# Side-chain swaps in an antibody Fv against Marinomonas YfcL

The target was the YfcL protein from Marinomonas: MTLNFSERADQLTDQLRIIEHESHDSDELFYCAYILGLLGLHSSVEGDGSLTFDQYFYNELQATISAENLTEEDRAAINTLWKKVTT

The starting Fv, its heavy (HC) and light (LC) chains each numbered sequentially, was: VH: QVQLQQSGPRLVRPSQTLSLTCAISGDSITSERRAWSWIRQSPSRGLEWLGRTFYSSKWKNKYAVSVESRITVNPDTSRNQFTLQLNSVTPEDTALYYCARGDGGEGHRFAFEYWGQGTLVTVSS VL: QSALTQPASVSGSPGQSITISCTGTSSSIGIGKFVHWYQQHPDKAPKVLLYEASNRASGVSSRFSGSKSGNTASLTISGLQAEDQADYHCQSFIGVRNIVFGGGTKLTVL

All structures and binding changes described here were computed, not measured.

## Trial 1

HC F54K + HC G104W was assessed, and the verdict was a predicted loss in affinity. HC F54 had rested against target S26 and D27; lysine kept the S26 contact, added a hydrogen bond there and formed salt bridges with target D25 and D27. HC W104 also reached target S26. The new polar contacts may not have repaid the loss of the ring, although the tryptophan could equally have been responsible.

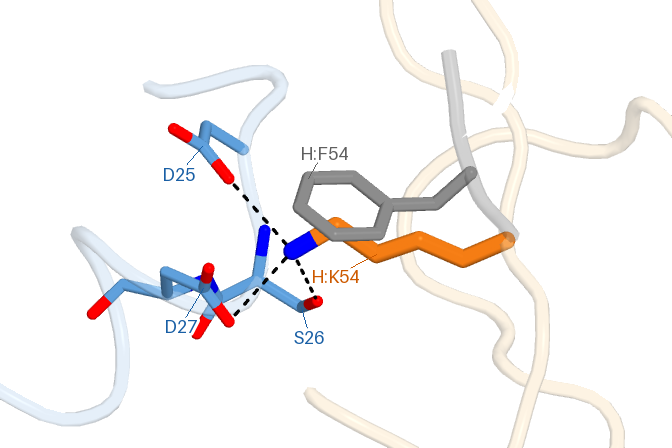
HC F54K beside target D25, S26 and D27, with the old side chain gray, the new one orange and target residues blue. Only one of the repeated predictions is pictured each time, with dashes for its possible hydrogen bonds; the text counts only contacts that most of the models share.

## Trial 2

Variant HC S56W + HC R109E showed a large loss in predicted affinity. HC S56 had hydrogen-bonded to target D25, and HC R109 had paired with target E20 while lying near target R17. The variant could not be placed reliably, so crowding by tryptophan and repulsion between glutamates remained conjectures.

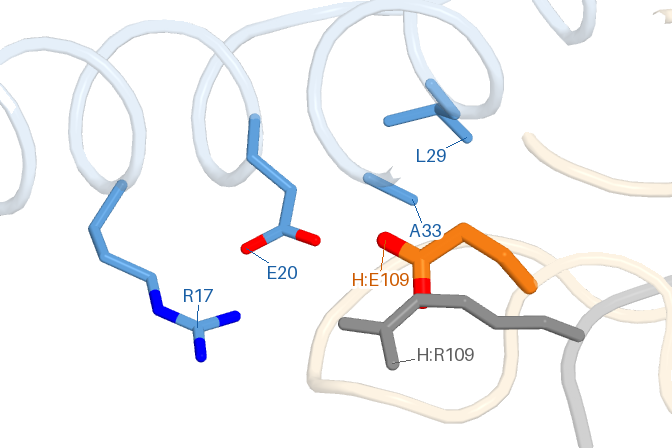
HC R109E with target R17, E20, L29 and A33.

## Trial 3

Grafting HC R109E + LC G95I onto the template, still the starting design, greatly loosened its predicted grip. LC G95 had only grazed target F30 and D74, and again no dependable binding geometry emerged. The recurrence of HC R109E cast suspicion on an acid facing target E20, without isolating it.

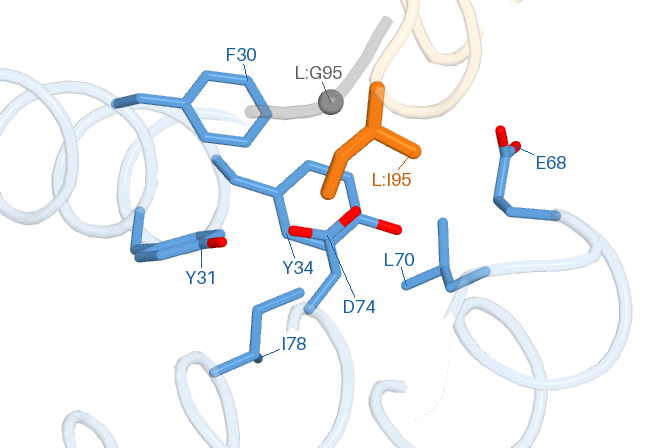
LC G95I among target F30, Y34, L70 and D74.

## Trial 4

For HC R33L + HC F54Y, the verdict was a predicted gain. Leucine gave up the arginine's hydrogen bonds to the backbone of target E20 and S23, settling against target H24, D25 and L29. Tyrosine preserved the ring and added hydrogen bonds to target D25 and D27, a plausible match of hydroxyl to carboxylates. Either swap could have contributed, and both entered the template.

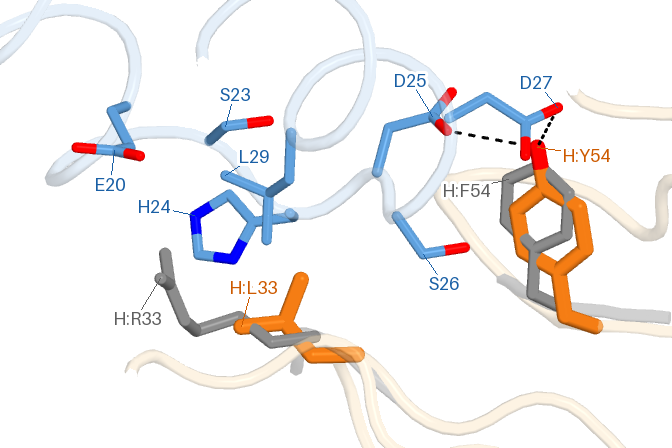
HC R33L + HC F54Y along target E20, S23 to D27 and L29.

## Trial 5

Modelled against the target, HC S56T + LC S26D gave essentially no change in affinity. Threonine stayed against target D25 but lacked the serine's hydrogen bond to the target H24 backbone, and HC Y54 lost its bond to target D25. LC position 26 remained at the fringe of target E68. The lost bonds appeared dispensable.

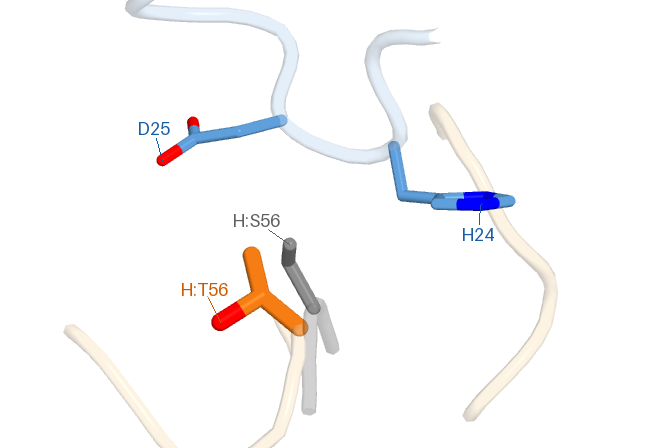
HC S56T next to target H24 and D25.

## Trial 6

Adding HC K60H + LC S26N left the template's predicted grip about the same. Histidine lost the lysine's salt bridge to target D25 and found no lasting partner, while LC N26, like the serine, just brushed target E68. That bridge apparently contributed little, as is common for ion pairs exposed to water.

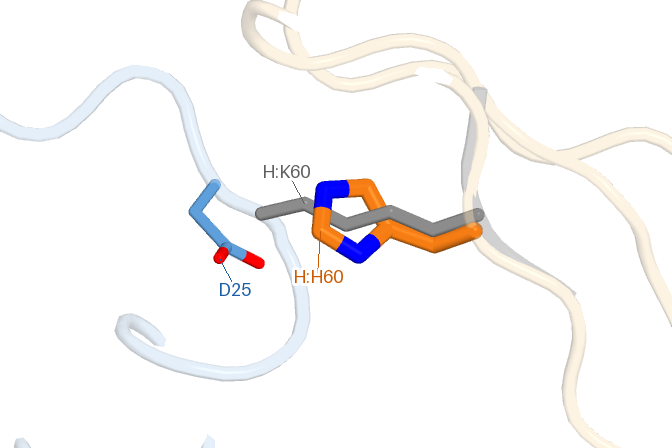
HC K60H near target D25.

## Trial 7

The computed verdict on HC Y54L + LC V96T was a large loss. Leucine surrendered the tyrosine's packing and hydrogen bonds with target D25 and D27. Threonine kept the valine's contacts with target D27 and Y31, reached target F30 and added a hydrogen bond to target D74. Removal of the ring was the more visible injury, but polarity at LC position 96 may also have been costly.

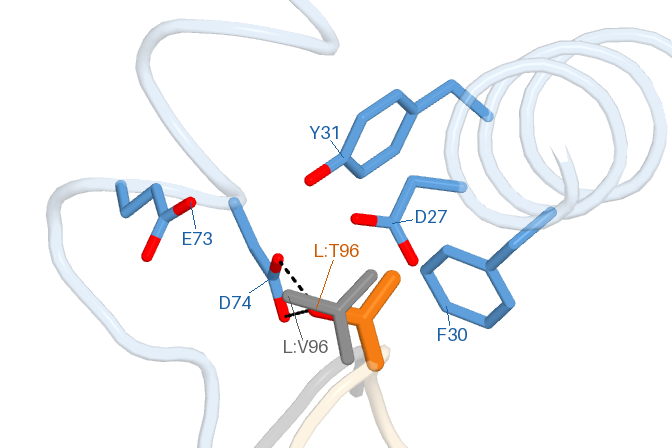
LC V96T among target D27, F30, Y31 and D74.

## Trial 8

Variant HC F110I + LC S26A lost predicted affinity. HC F110 had lain against target F30, whereas isoleucine only skimmed target S26. LC position 26 kept its marginal contact with target E68 and had tolerated other residues, so the missing aromatic contact was the likelier cause.

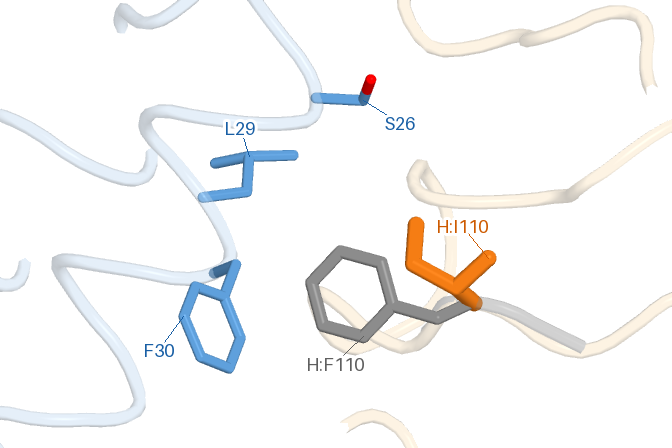
HC F110I with target S26, L29 and F30.

## Trial 9

Introducing LC G32Y + LC V96N sharply weakened the modelled grip. Tyrosine leaned on target F30 and Y34, where glycine had offered almost nothing. Asparagine hydrogen-bonded to target Y31 and D74 but lost the valine's packing against target D27, and LC K33 left target Y34. A polar group at LC position 96 may have paid too much to shed its water, though the tyrosine could also have disturbed its neighbors.

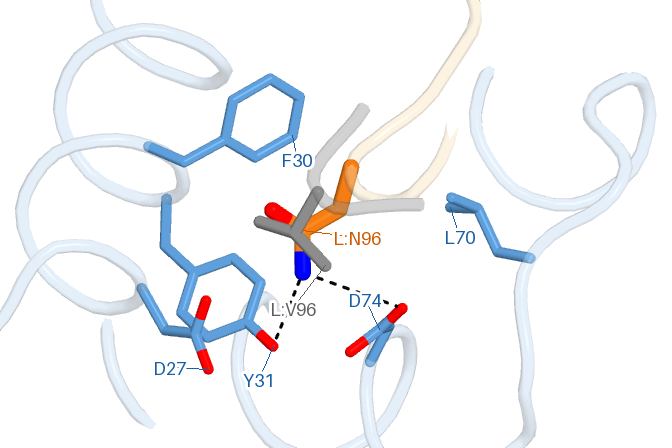
LC V96N near target D27, F30, Y31 and D74, with the old binder laid onto the new pose.

## Trial 10

HC Y54F + LC F93G was assessed as a predicted loss. Phenylalanine still met target D27 but could not hydrogen-bond to it or to target D25. Glycine removed the LC ring that had pressed against target F30. Both swaps stripped away contacts, and their shares could not be separated.

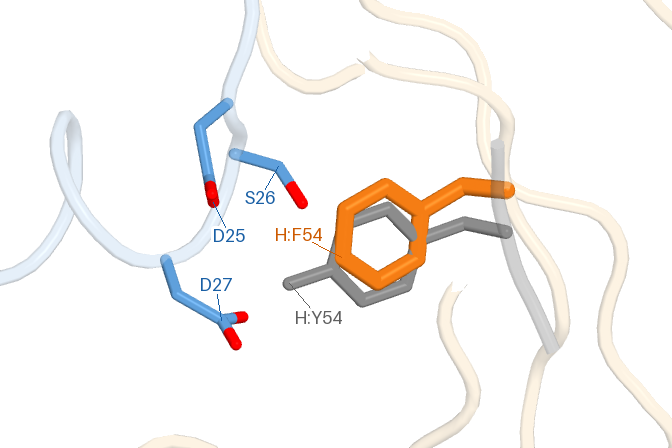
HC Y54F beside target D25, S26 and D27.

## Trial 11

Variant HC E106Y + LC I94M showed no clear change in computed affinity. Tyrosine replaced a like-charge approach to target E20 with packing, while methionine lost the isoleucine's contact with target N69. A benefit and a cost may have cancelled, or neither may have mattered much.

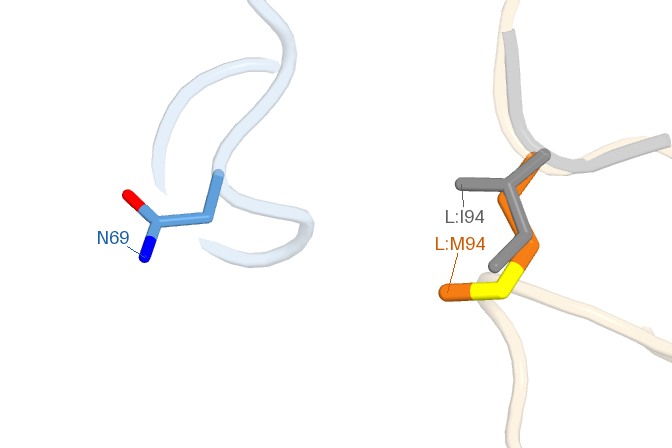
LC I94M next to target N69.

## Trial 12

Grafting LC S27G + LC F34M onto the template left its expected grip roughly unchanged. Glycine dropped a hydrogen bond to the target N69 backbone, and methionine scarcely reached target A33, on which the phenylalanine had rested. Neither contact seemed essential.

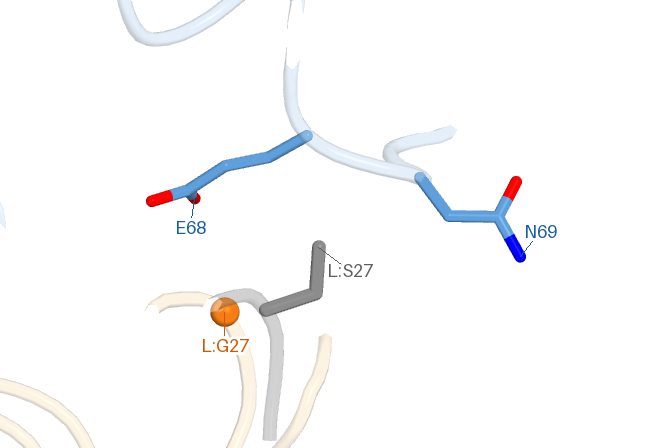
LC S27G near target E68 and N69.

## Trial 13

For LC I31L + LC V96Y, the verdict was a large predicted loss. Leucine lost the isoleucine's hold on target G37 and L41. Tyrosine met target F30, Y31 and D74 and hydrogen-bonded to target D27, but the binder shifted and the salt bridge from HC R52 to target D27 broke. The ring may have been too large for the valine's place.

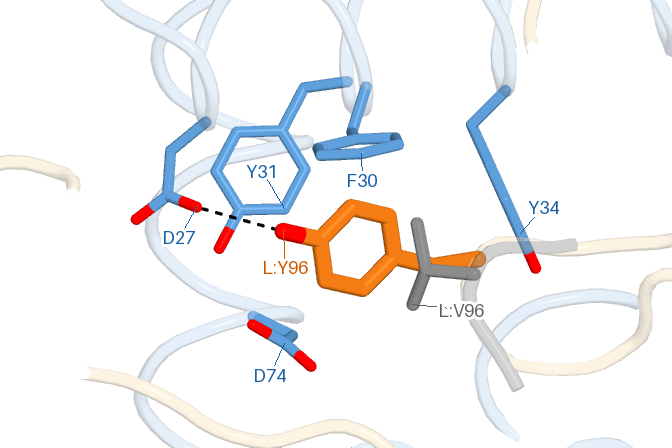
LC V96Y among target D27, F30, Y31 and D74, with the old binder superposed on the new pose.

## Trial 14

Modelled against the target, HC R109T + LC G32F had about the template's affinity. Threonine exchanged the salt bridge with target E20 for contact with target F30, and phenylalanine settled against target Y34. The bridge thus seemed replaceable, suggesting that any harm from HC R109E lay more in reversing the charge than in removing it.

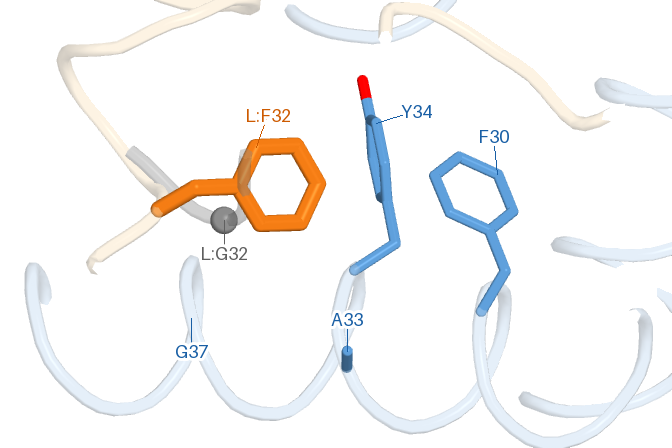
LC G32F with target F30, A33, Y34 and G37.

## Trial 15

Placing LC S27G + LC V96Y on the template greatly loosened its predicted grip. Glycine had no stable target contact, and tyrosine only grazed target F30, L70 and D74. The binder again shifted, parting HC R52 from target D27. Since LC S27G had been tolerated in trial 12, the bulky tyrosine was the probable cause.

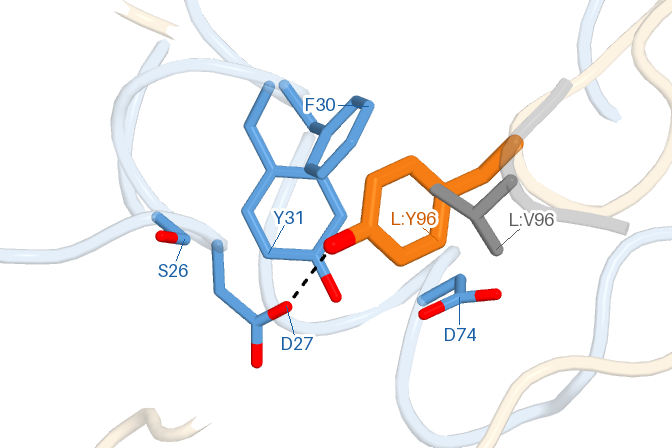
LC V96Y near target D27, F30, Y31 and D74, with the old binder overlaid on the new pose.

## Trial 16

The computed verdict on HC R34K + LC G95N was a gain. Lysine just brushed target S26, where arginine had had no steady partner. Asparagine, unlike glycine, nestled against target Y34 and L70 and hydrogen-bonded to target E68. The binder shifted, bringing HC R52 and HC Y54 onto target F30.

The bridge from HC R52 to target D27 broke here too, so its absence alone was unlikely to explain the earlier losses. Asparagine made the more obvious contacts, but neither swap was tested alone. Both joined the template.

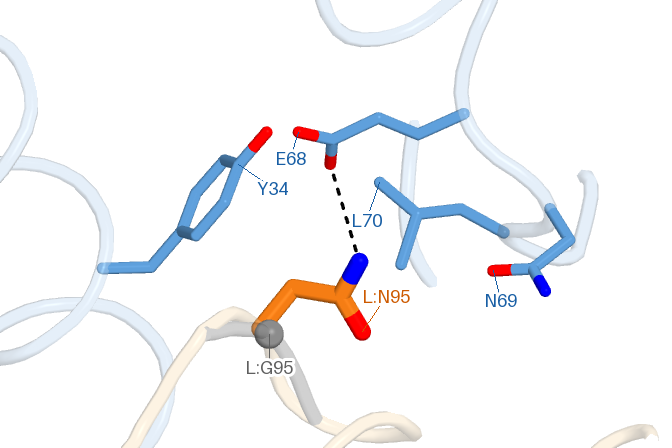
LC G95N with target Y34, E68, N69 and L70, the old binder laid onto the new pose.

## Trial 17

Variant HC L33Q + HC K60R gained predicted affinity. Glutamine retained the leucine's contacts with target H24 and L29 and added a hydrogen bond to the target S23 backbone. In the shifted pose HC K60 had paired with target D27; arginine kept that bridge and also reached target E73, plausibly through its broader charged group. Both swaps were carried forward.

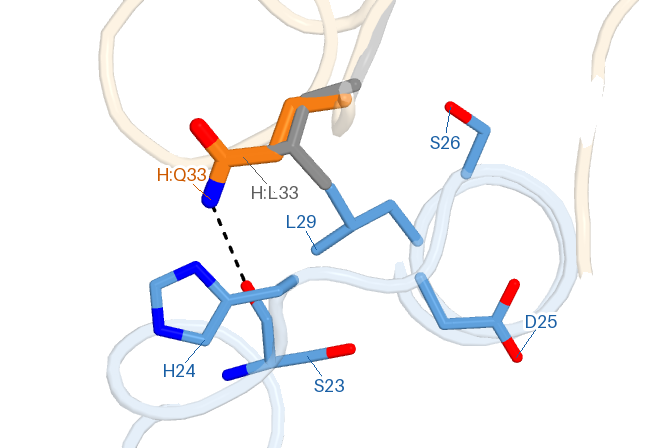
HC L33Q along target S23 to S26 and L29.

## Trial 18

Grafting HC R60Y + HC F110L onto the template severely weakened its predicted grip. Tyrosine still touched target D27 but lost the salt bridges to it and to target E73. Leucine kept target F30 but no longer covered target S26 and L29. Loss of charge, loss of aromatic surface or both could have accounted for the result.

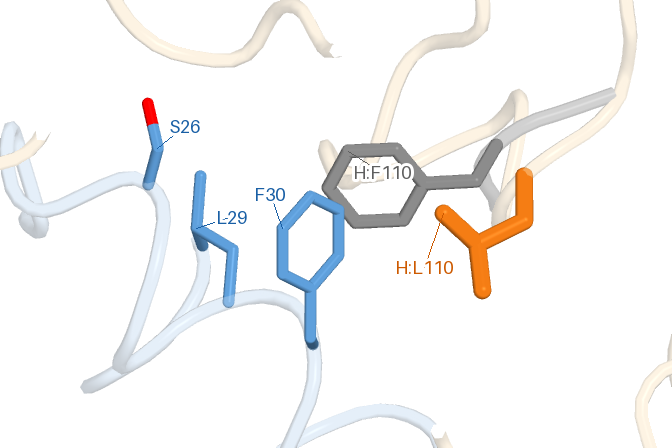
HC F110L beside target S26, L29 and F30.

## The resulting design

The best design came from trial 17 and was predicted to bind far better than the start. It carried HC R33Q + HC R34K + HC F54Y + HC K60R + LC G95N.

Its sequence was: VH: QVQLQQSGPRLVRPSQTLSLTCAISGDSITSEQKAWSWIRQSPSRGLEWLGRTYYSSKWRNKYAVSVESRITVNPDTSRNQFTLQLNSVTPEDTALYYCARGDGGEGHRFAFEYWGQGTLVTVSS VL: QSALTQPASVSGSPGQSITISCTGTSSSIGIGKFVHWYQQHPDKAPKVLLYEASNRASGVSSRFSGSKSGNTASLTISGLQAEDQADYHCQSFINVRNIVFGGGTKLTVL

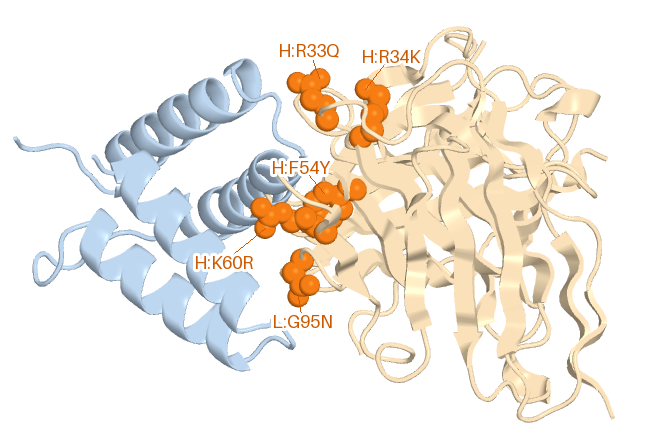
The final complex, with the target pale blue, the binder pale orange and side chains differing from the start as orange spheres.

## What the predictions favored

Because swaps came in pairs, preferences at single positions remained inferences. The predictions favored enclosing target F30 with aromatic rings at HC 54, HC 110 and LC 93, and keeping a compact, nonpolar valine at LC 96. Around this core they favored side chains that combined packing with a polar bond: HC Y54 at target D27, HC R60 at target D27 and E73, HC Q33 at the target S23 backbone and LC N95 at target E68.

LC positions 26, 27 and 34 tolerated the swaps tried, apart from the pairing with LC V96Y. The predictions disfavored variants that removed a core ring, put a polar or bulky residue at LC 96, or set an acid at HC 109 near target E20. Extra hydrogen bonds and salt bridges did not rescue variants that gave up these core side chains.